# Substitutions in a minibinder against a Saccharopolyspora protease inhibitor

The target is a Saccharopolyspora protease inhibitor, or possibly one domain of it: MTATRLIGHIASAALLTTAAALVPLAAGAATMPEVAASSLNLTVTGQPGTAQFRSAVLTCEPTGGTHPNAPAACENLTGVNGDFQELTKEPAPAMCTLDLKQVTLRATGTWRGKPVNFEREFANVCVAKSHTGEVFSF

The starting minibinder has 63 residues: DKILEKLDKQFFKKYPEAEKLFYKWLKKVGDPKLMYYSLAFFANILLNKFPKKVAKDFIKIVN

Predicted complex (target, then binder):
């Protein structure tokens, strides 16, 4: 193995590649970038031939991304532990127009380290938002 | 009442398998007045359980 090989290879020690593996012990702190526990790409796509496409990045723990209301979206997902099937199971009360302008909602990425791959079509965007709280409200 | 008559005479005649599903859904809605505001959600149920044509015909009949 590369790193390896027994690590006694001091000649490449000028390049010190193994130093990254060997210096966890309170040696001068390298500040690790904070990585969100959850990171999701969210899209809303209209019917083929339409220009309807919207997307957002949502991170949670810490809250962030491009989502316009990430705190509320993260709250909604926390309530179902990132389970998009459970999230979309029942709609909240809403008054939606009776039209069939279908949208496809997609979520990909991770929730607390677990992969997310969700896709569902809804009759229109109002119905889709009623099923998803703030998560797809962008 | 007008919508229910249209459904009975037209939609359920064409799609009898949707009738039980509709009244089960309507019972969950509870208030008959809320039915008129909730029809899009039943259309969404139809979209999930049947070919797209069924939801299209529902919308056409009730509009």
């Amino acid at each position: 193995m590369t790193a390896t090989r027994l690590i006694g290879h001091i000649a490449s020690a000028a390049l010190l590649t193994t130093a990254a593996a060997l210096v966890p012990l309170a040696a001068g702190a390298a500040t690790m970038p904070e990585v969100a526990a959850s990171s999701l790409n969210l899209t809303v796509t209209g019917q083929p031939g339409t220009a309807q496409f919207r997307s957002a990045v949502l991170t949670c723990e810490p809250t962030g991304g491009t989502h316009p209301n990430a705190p509320a979206a993260c709250e909604n997902l926390t309530g179902v532990n990132g389970d998009f099937q459970e999230l979309t199971k029942e709609p909240a009360p809403a008054m939606c127009t009776l039209d069939l302008k279908q949208v496809t909602l997609r979520a990909t990425g991770t929730w607390r380290g677990k992969p997310v791959n969700f896709e569902r079509e809804f009759a229109n965007v109002c119905v889709a938002k009623s099923h998803t709280g703030e998560v797809f409200s962008f | 009442d007008k919508i229910l008559e249209k459904l009975d005479k037209q939609f359920f005649k064409k799609y009898p398998e949707a009738e039980k599903l509709f009244y089960k859904w309507l019972k969950k809605v509870g208030d008959p007045k809320l039915m008129y505001y909730s029809l899009a959600f039943f259309a969404n149920i139809l979209l999930n359980k049947f070919p797209k044509k069924v939801a299209k015909d529902f919308i056409k009949i009730v509009n």

The target site is mostly loop, including Glu90 to Gln102 and Ala123, with a strand at Arg120 to Phe122 and a helix bearing Val127 and Ser130. The binder meets it mainly through its third and fourth helices. All structures and binding outcomes here are computed, not measured. Each mutant is built on the current lead, the best design so far, and compared with it.

## Val29→Ile/Leu34→Ala/Asn44→Asp

Binder Asn44, in helix 3, rests on target Phe122 and Val127 and hydrogen-bonds to the Ala123 backbone. Val29 and Leu34 make no steady target contact.

The mutant is predicted to be helpful and becomes the current lead. Asp44 keeps the old contacts, packs against Ala123 and forms a salt bridge with target Arg120. Adding charge without bulk plausibly explains the gain, although the other substitutions, still away from the target, may contribute.

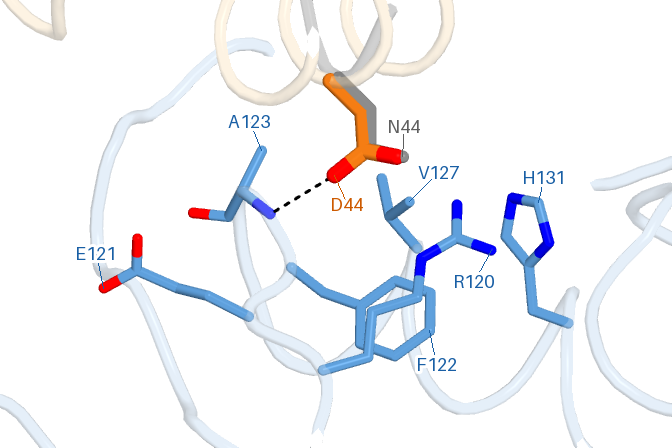
Asn44→Asp near target Arg120, Phe122, Ala123 and Val127, with the old side chain gray, the new one orange and target residues blue. Here and below, any dashes link polar atoms that lie close in one sampled model; the discussion ignores those that don't recur across predictions.

## Ile45→Glu/Asn63→Gln

Binder Ile45, in helix 3, has no regular contact with the target, and terminal Asn63 grazes target Leu98.

The pair is predicted to be harmless but no improvement, so neither is kept. The longer Gln63 hydrogen-bonds to the Leu98 backbone, while Glu45 stays off the interface. The bond may be worth little, or Glu45 may offset it.

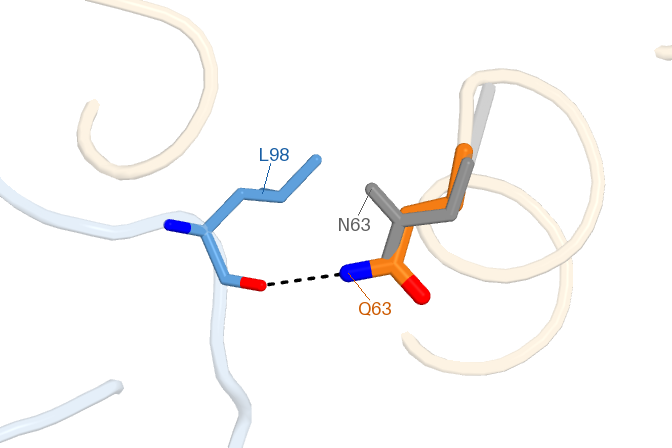
Asn63→Gln beside target Leu98.

## Tyr37→Lys/Asn48→Gln/Lys56→Glu

In helix 3, binder Tyr37 lies against target Met95, and Asn48 brushes Arg120 and Glu121. Lys56, in helix 4, rests on target Leu100.

Together these are predicted to be helpful, and all are carried forward. Gln48 packs against Arg120 and hydrogen-bonds to it, while Lys37 only skims Ala94, Met95 and Cys96, and Glu56 skims Leu100. Glutamine's extra reach may account for the benefit.

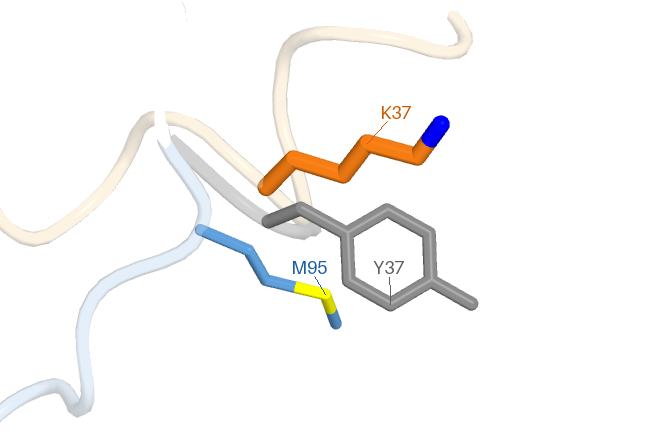
Tyr37→Lys beside target Met95.

## Lys28→Arg/Lys37→Ile/Ile59→Ala

Binder Lys28, in helix 2, forms a salt bridge with target Glu90. Lys37 lightly touches Ala94 to Cys96, and Ile59, in helix 4, covers Leu98 and Leu100.

The prediction is strongly harmful, and the lead stands. Arg28 loses the salt bridge, and Ala59 reaches only Leu100. These losses probably outweigh Ile37's packing on Met95 and backbone hydrogen bond with Cys96. Nearby, binder Lys52 trades Leu100 for a salt bridge with Glu121, and Glu56 settles against Leu100.

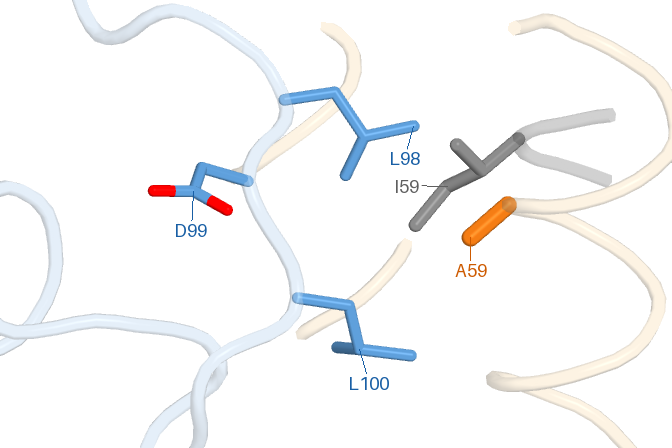
Ile59→Ala near target Leu98, Asp99 and Leu100.

## Phe41→Leu/Asp44→Glu/Lys52→Ala

Binder Phe41, in helix 3, nestles among target Pro91, Ala94, Cys96, Val127 and Ser130. Asp44 pairs with Arg120, while Lys52, in helix 4, lies along Leu100 and hydrogen-bonds to Gln102.

This combination is predicted to be very harmful and is dropped. No reliable bound arrangement emerges, so new contacts cannot be read. Leucine may fit the ring's pocket poorly, and glutamate may be too long for position 44.

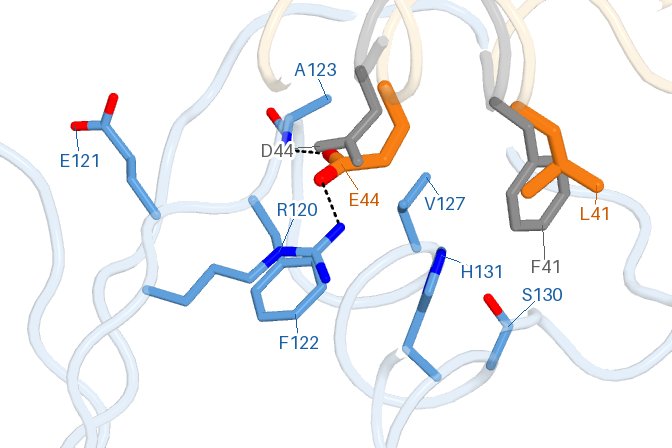
Phe41→Leu/Asp44→Glu near target Arg120, Phe122, Val127 and Ser130.

## Lys28→Tyr/Phe41→Ile/Ile59→Ser

Binder Lys28 pairs with target Glu90, Phe41 occupies the pocket by Val127, and Ile59 spans Leu98 and Leu100.

Replacing them is predicted to be severely harmful, leaving the lead unchanged. The binder has no dependable placement. A charge, a flat ring and a hydrophobic contact vanish together, and any of these losses could be responsible.

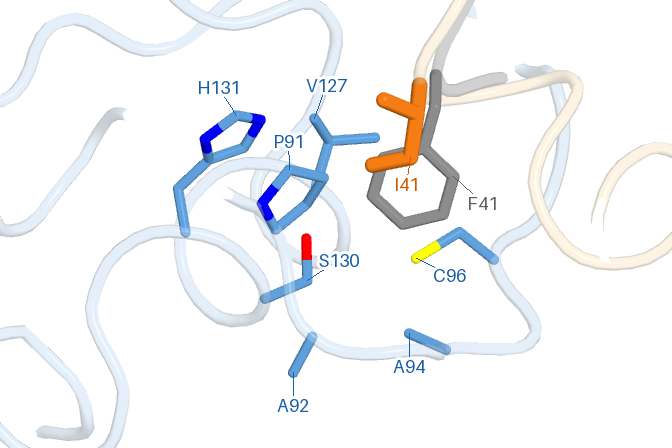
Phe41→Ile among target Pro91, Ala94, Cys96, Val127 and Ser130.

## Asp1→Asn/Leu4→Ile/Asn63→Gln

Binder Asp1 and Leu4, at the start of the chain, have no steady target partners. Asn63 just reaches target Leu98.

This set is predicted to be helpful and becomes the current lead. Gln63 again hydrogen-bonds to the Leu98 backbone, while Asn1 and Ile4 remain off the interface. The same bond brought no net gain alongside Glu45, so contacts alone do not explain the result.

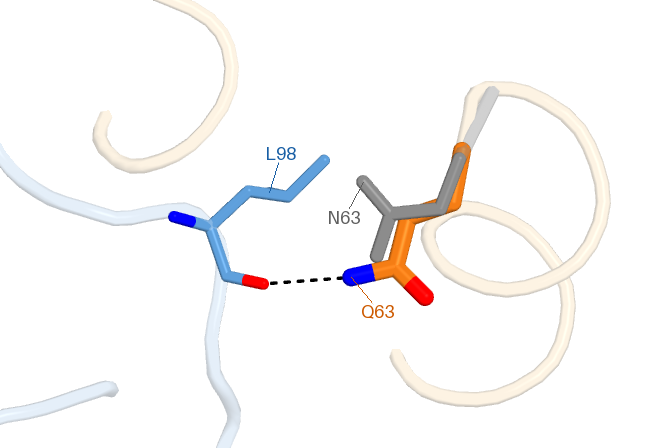
Asn63→Gln next to target Leu98.

## Lys28→Leu/Lys52→Asn/Ala55→Arg

Binder Lys28 bridges to target Glu90, Lys52 contacts Leu100 and Gln102, and Ala55, in helix 4, grazes Leu100.

The mutant is predicted to be highly harmful and is set aside. The binder docks differently: Leu28 lies against Gln102 and Glu121 to Ala123, with a backbone hydrogen bond to Ala123, while Asn52 and Arg55 have no steady partners. Losing the Glu90 pairing or crowding Leu100 with arginine could disfavor the original arrangement.

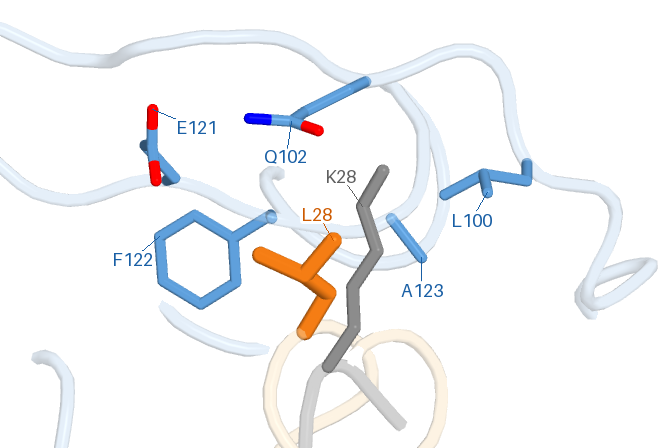
Lys28→Leu near target Gln102, Glu121, Phe122 and Ala123, with the lead superimposed on the mutant's pose.

## Ala40→Lys/Lys52→Met/Glu56→Asp

Binder Ala40, in helix 3, sits against target Cys96 and Leu98. Lys52 contacts Leu100 and Gln102, and Glu56 brushes Leu100.

A very harmful effect is predicted, so the lead stays. In an altered pose, Lys40 pairs with Glu121, Met52 lies on Lys89 and Glu90, and Asp56 leaves the target. A long, charged side chain probably cannot fit where alanine did.

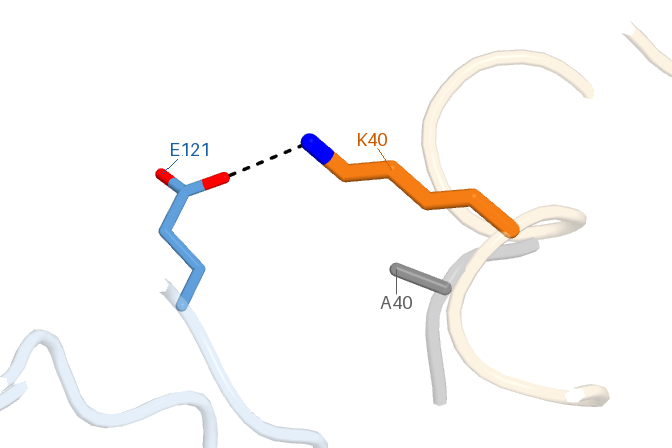
Ala40→Lys and target Glu121, with the lead superimposed on the mutant's pose.

## Lys52→Met/Ile59→Met/Val62→Ala

Along binder helix 4, Lys52 meets target Leu100 and Gln102, Ile59 covers Leu98 and Leu100, and Val62 skims Leu98.

These substitutions are predicted to be strongly harmful and are discarded. Met52 only grazes Gln102, but Met59 spans Leu98 to Leu100, Ala62 still skims Leu98, and Glu56 gains packing on Leu100. The contacts hardly explain so large a drop. Flexible methionine may fit the leucines less well than branched isoleucine.

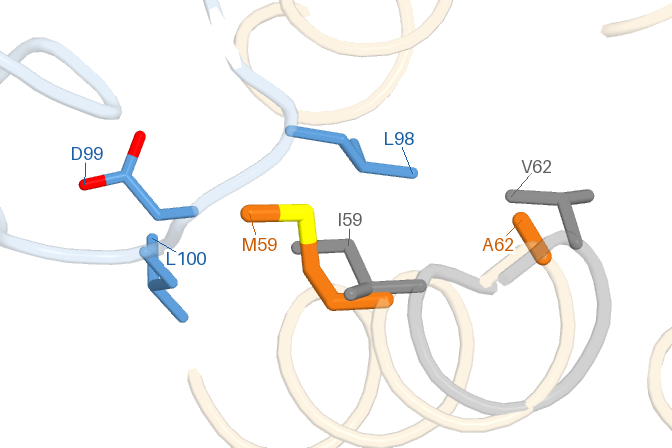
Ile59→Met/Val62→Ala near target Leu98, Asp99 and Leu100.

## Leu47→Ile/Lys52→Ala

Binder Leu47, in helix 3, packs against target Gln102 and Glu121 to Ala123. Lys52 lies on Leu100 and hydrogen-bonds to Gln102.

The pair is predicted to be helpful, giving a new current lead. Ile47 retains Glu121 to Ala123, and Ala52 only brushes Leu100 and Gln102. Binder Ala55 and Glu56 now pack on Leu100, perhaps because helix 4 can settle closer. Lysine's hydrogen bond appears dispensable, which points to positions 41 and 44 in the earlier mutant containing Ala52.

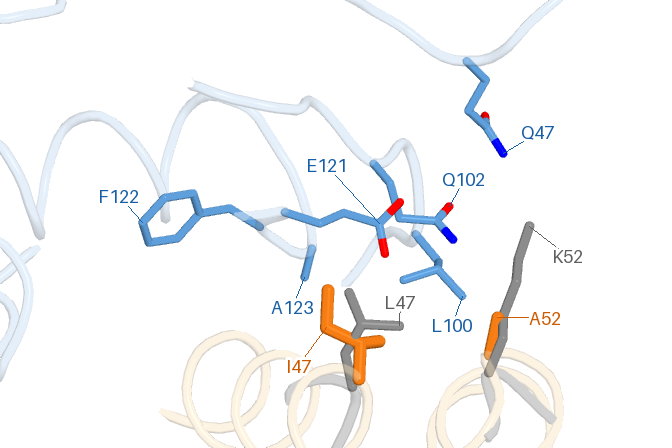
Leu47→Ile/Lys52→Ala near target Leu100, Gln102, Glu121, Phe122 and Ala123.

## Phe41→Trp/Gln48→Tyr/Val62→Asp

Binder Phe41 fills the pocket between target Pro91 and Val127. In this lead Gln48 hydrogen-bonds to the Glu121 backbone, and Val62 grazes Leu98.

The result is predicted to be severely harmful, and nothing is kept. No trustworthy complex forms in the model. Tryptophan may overfill the pocket, although Tyr48 or a charge beside Leu98 could also interfere.

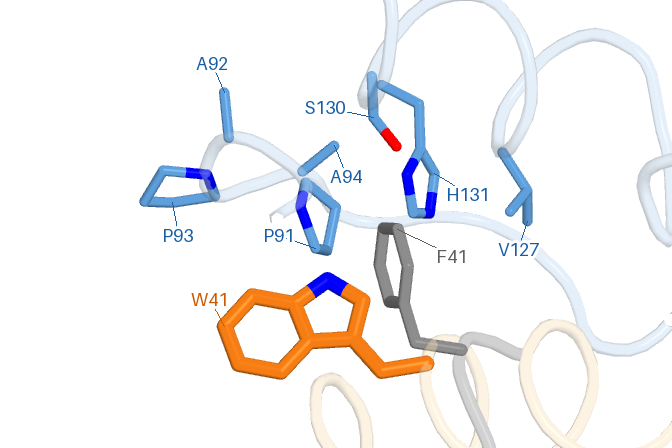
Phe41→Trp near target Pro91, Ala94, Val127 and Ser130.

## Phe41→Trp/Gln48→Trp

Binder Phe41 contacts the target pocket around Cys96 and Val127, and Gln48 bonds to the Glu121 backbone.

The two tryptophans are predicted to be very harmful and are rejected. Placement is again uncertain, this time with Val62 intact, which suggests that added bulk at 41, 48 or both is enough to disrupt it.

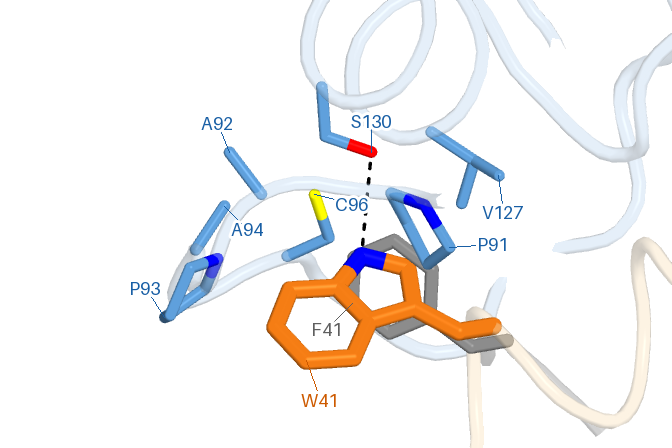
Phe41→Trp near target Pro91, Cys96, Val127 and Ser130.

## Phe41→Leu/Gln48→Asp

The binder's Phe41 ring sits against target Pro91, Cys96 and Val127, while Gln48 reaches the Glu121 backbone.

This mutant is predicted to be highly harmful, so the lead holds. The model cannot place it with confidence. Leucine may leave the pocket underfilled, and Asp48 would bring a shorter, negative side chain near acidic Glu121.

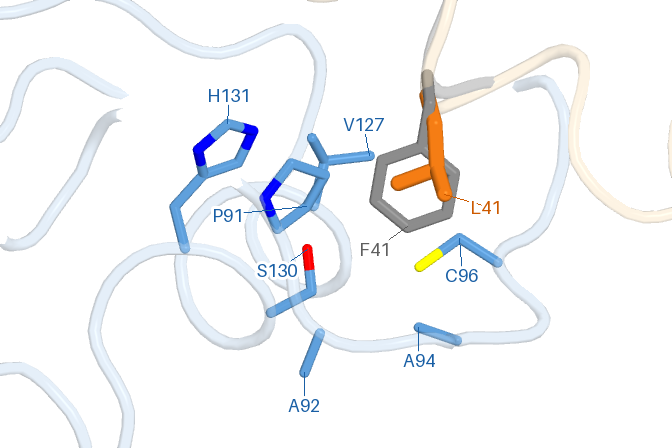
Phe41→Leu among target Pro91, Ala94, Cys96, Val127 and Ser130.

## Phe41→Tyr/Asp44→Glu/Val62→Ile

Binder Phe41 occupies its pocket, Asp44 engages target Arg120 and the Ala123 backbone, and Val62 lightly touches Leu98.

Though chemically conservative, the set is predicted to be strongly harmful and is dropped. No convincing pose results. Each side chain grows, and the closely packed positions 41 and 44 may lack room.

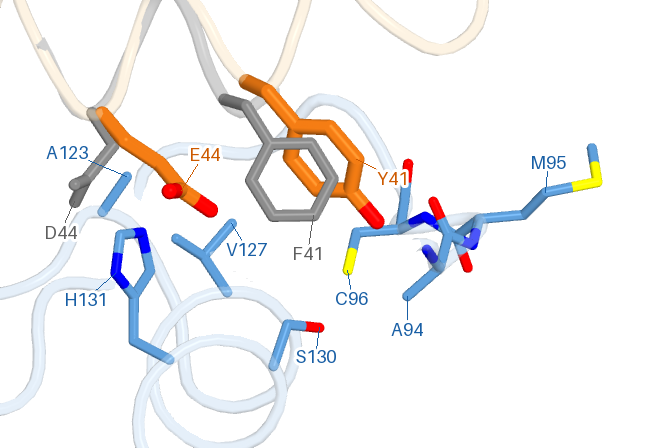
Phe41→Tyr/Asp44→Glu near target Cys96, Ala123, Val127 and Ser130, with the mutant superimposed on the lead's pose.

## Phe41→Tyr/Asp44→Asn/Gln63→Asn

Binder Phe41 packs by target Cys96 and Val127, Asp44 pairs with Arg120, and Gln63 bonds to the Leu98 backbone.

The mutant is predicted to be harmful, though less drastically, and is not adopted. Tyr41 hydrogen-bonds to Ser130 and the Ala94 backbone but loses Cys96 packing. Asn44 lacks the salt bridge, and Asn63 only grazes Leu98. The new bonds apparently do not repay these losses. Since tyrosine can be accommodated here, Glu44 becomes a likelier culprit in the preceding mutant.

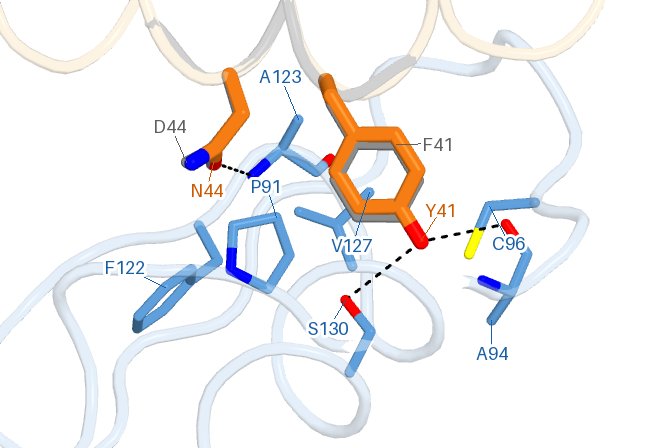
Phe41→Tyr/Asp44→Asn near target Pro91, Ala94, Phe122, Val127 and Ser130.

## What this target wants from a binder

The best design is the lead that gained Leu47→Ile/Lys52→Ala: NKIIEKLDKQFFKKYPEAEKLFYKWLKKIGDPKAMYKSLAFFADILIQKFPAKVAEDFIKIVQ

It is predicted to bind far better than the starting design, with a confidently modelled interface.

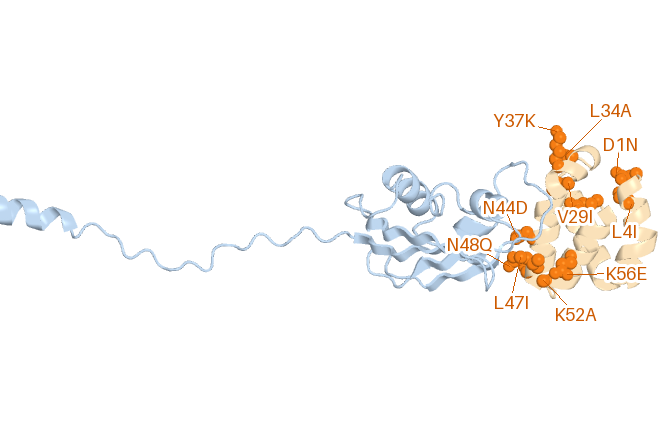
The final complex, with the target pale blue, the binder pale orange and side chains that differ from the start as orange spheres.

The predictions favor a helix 3 with phenylalanine at binder position 41, in the pocket of target Pro91, Ala94, Cys96, Val127 and Ser130. Beside it they favor small Ala40 against Cys96 and Leu98, and a short acid, Asp44, facing Arg120. Ile47 and Gln48 supply packing and a backbone hydrogen bond around Glu121, while Lys28 pairs with Glu90.

Target Leu98 and Leu100 appear to suit hydrophobic partners, chiefly binder Leu39 and Ile59, with small alanines at 52 and 55. Glu56 also packs on Leu100, Gln63 reaches the Leu98 backbone, and Lys37 is acceptable over Met95.

The predictions argue against replacing Phe41, Lys28 or Ile59, lengthening Asp44, adding bulk or charge at 40 or 55, and putting aromatics or aspartate at 48. Every substitution came with others, so these preferences are inferred from combinations.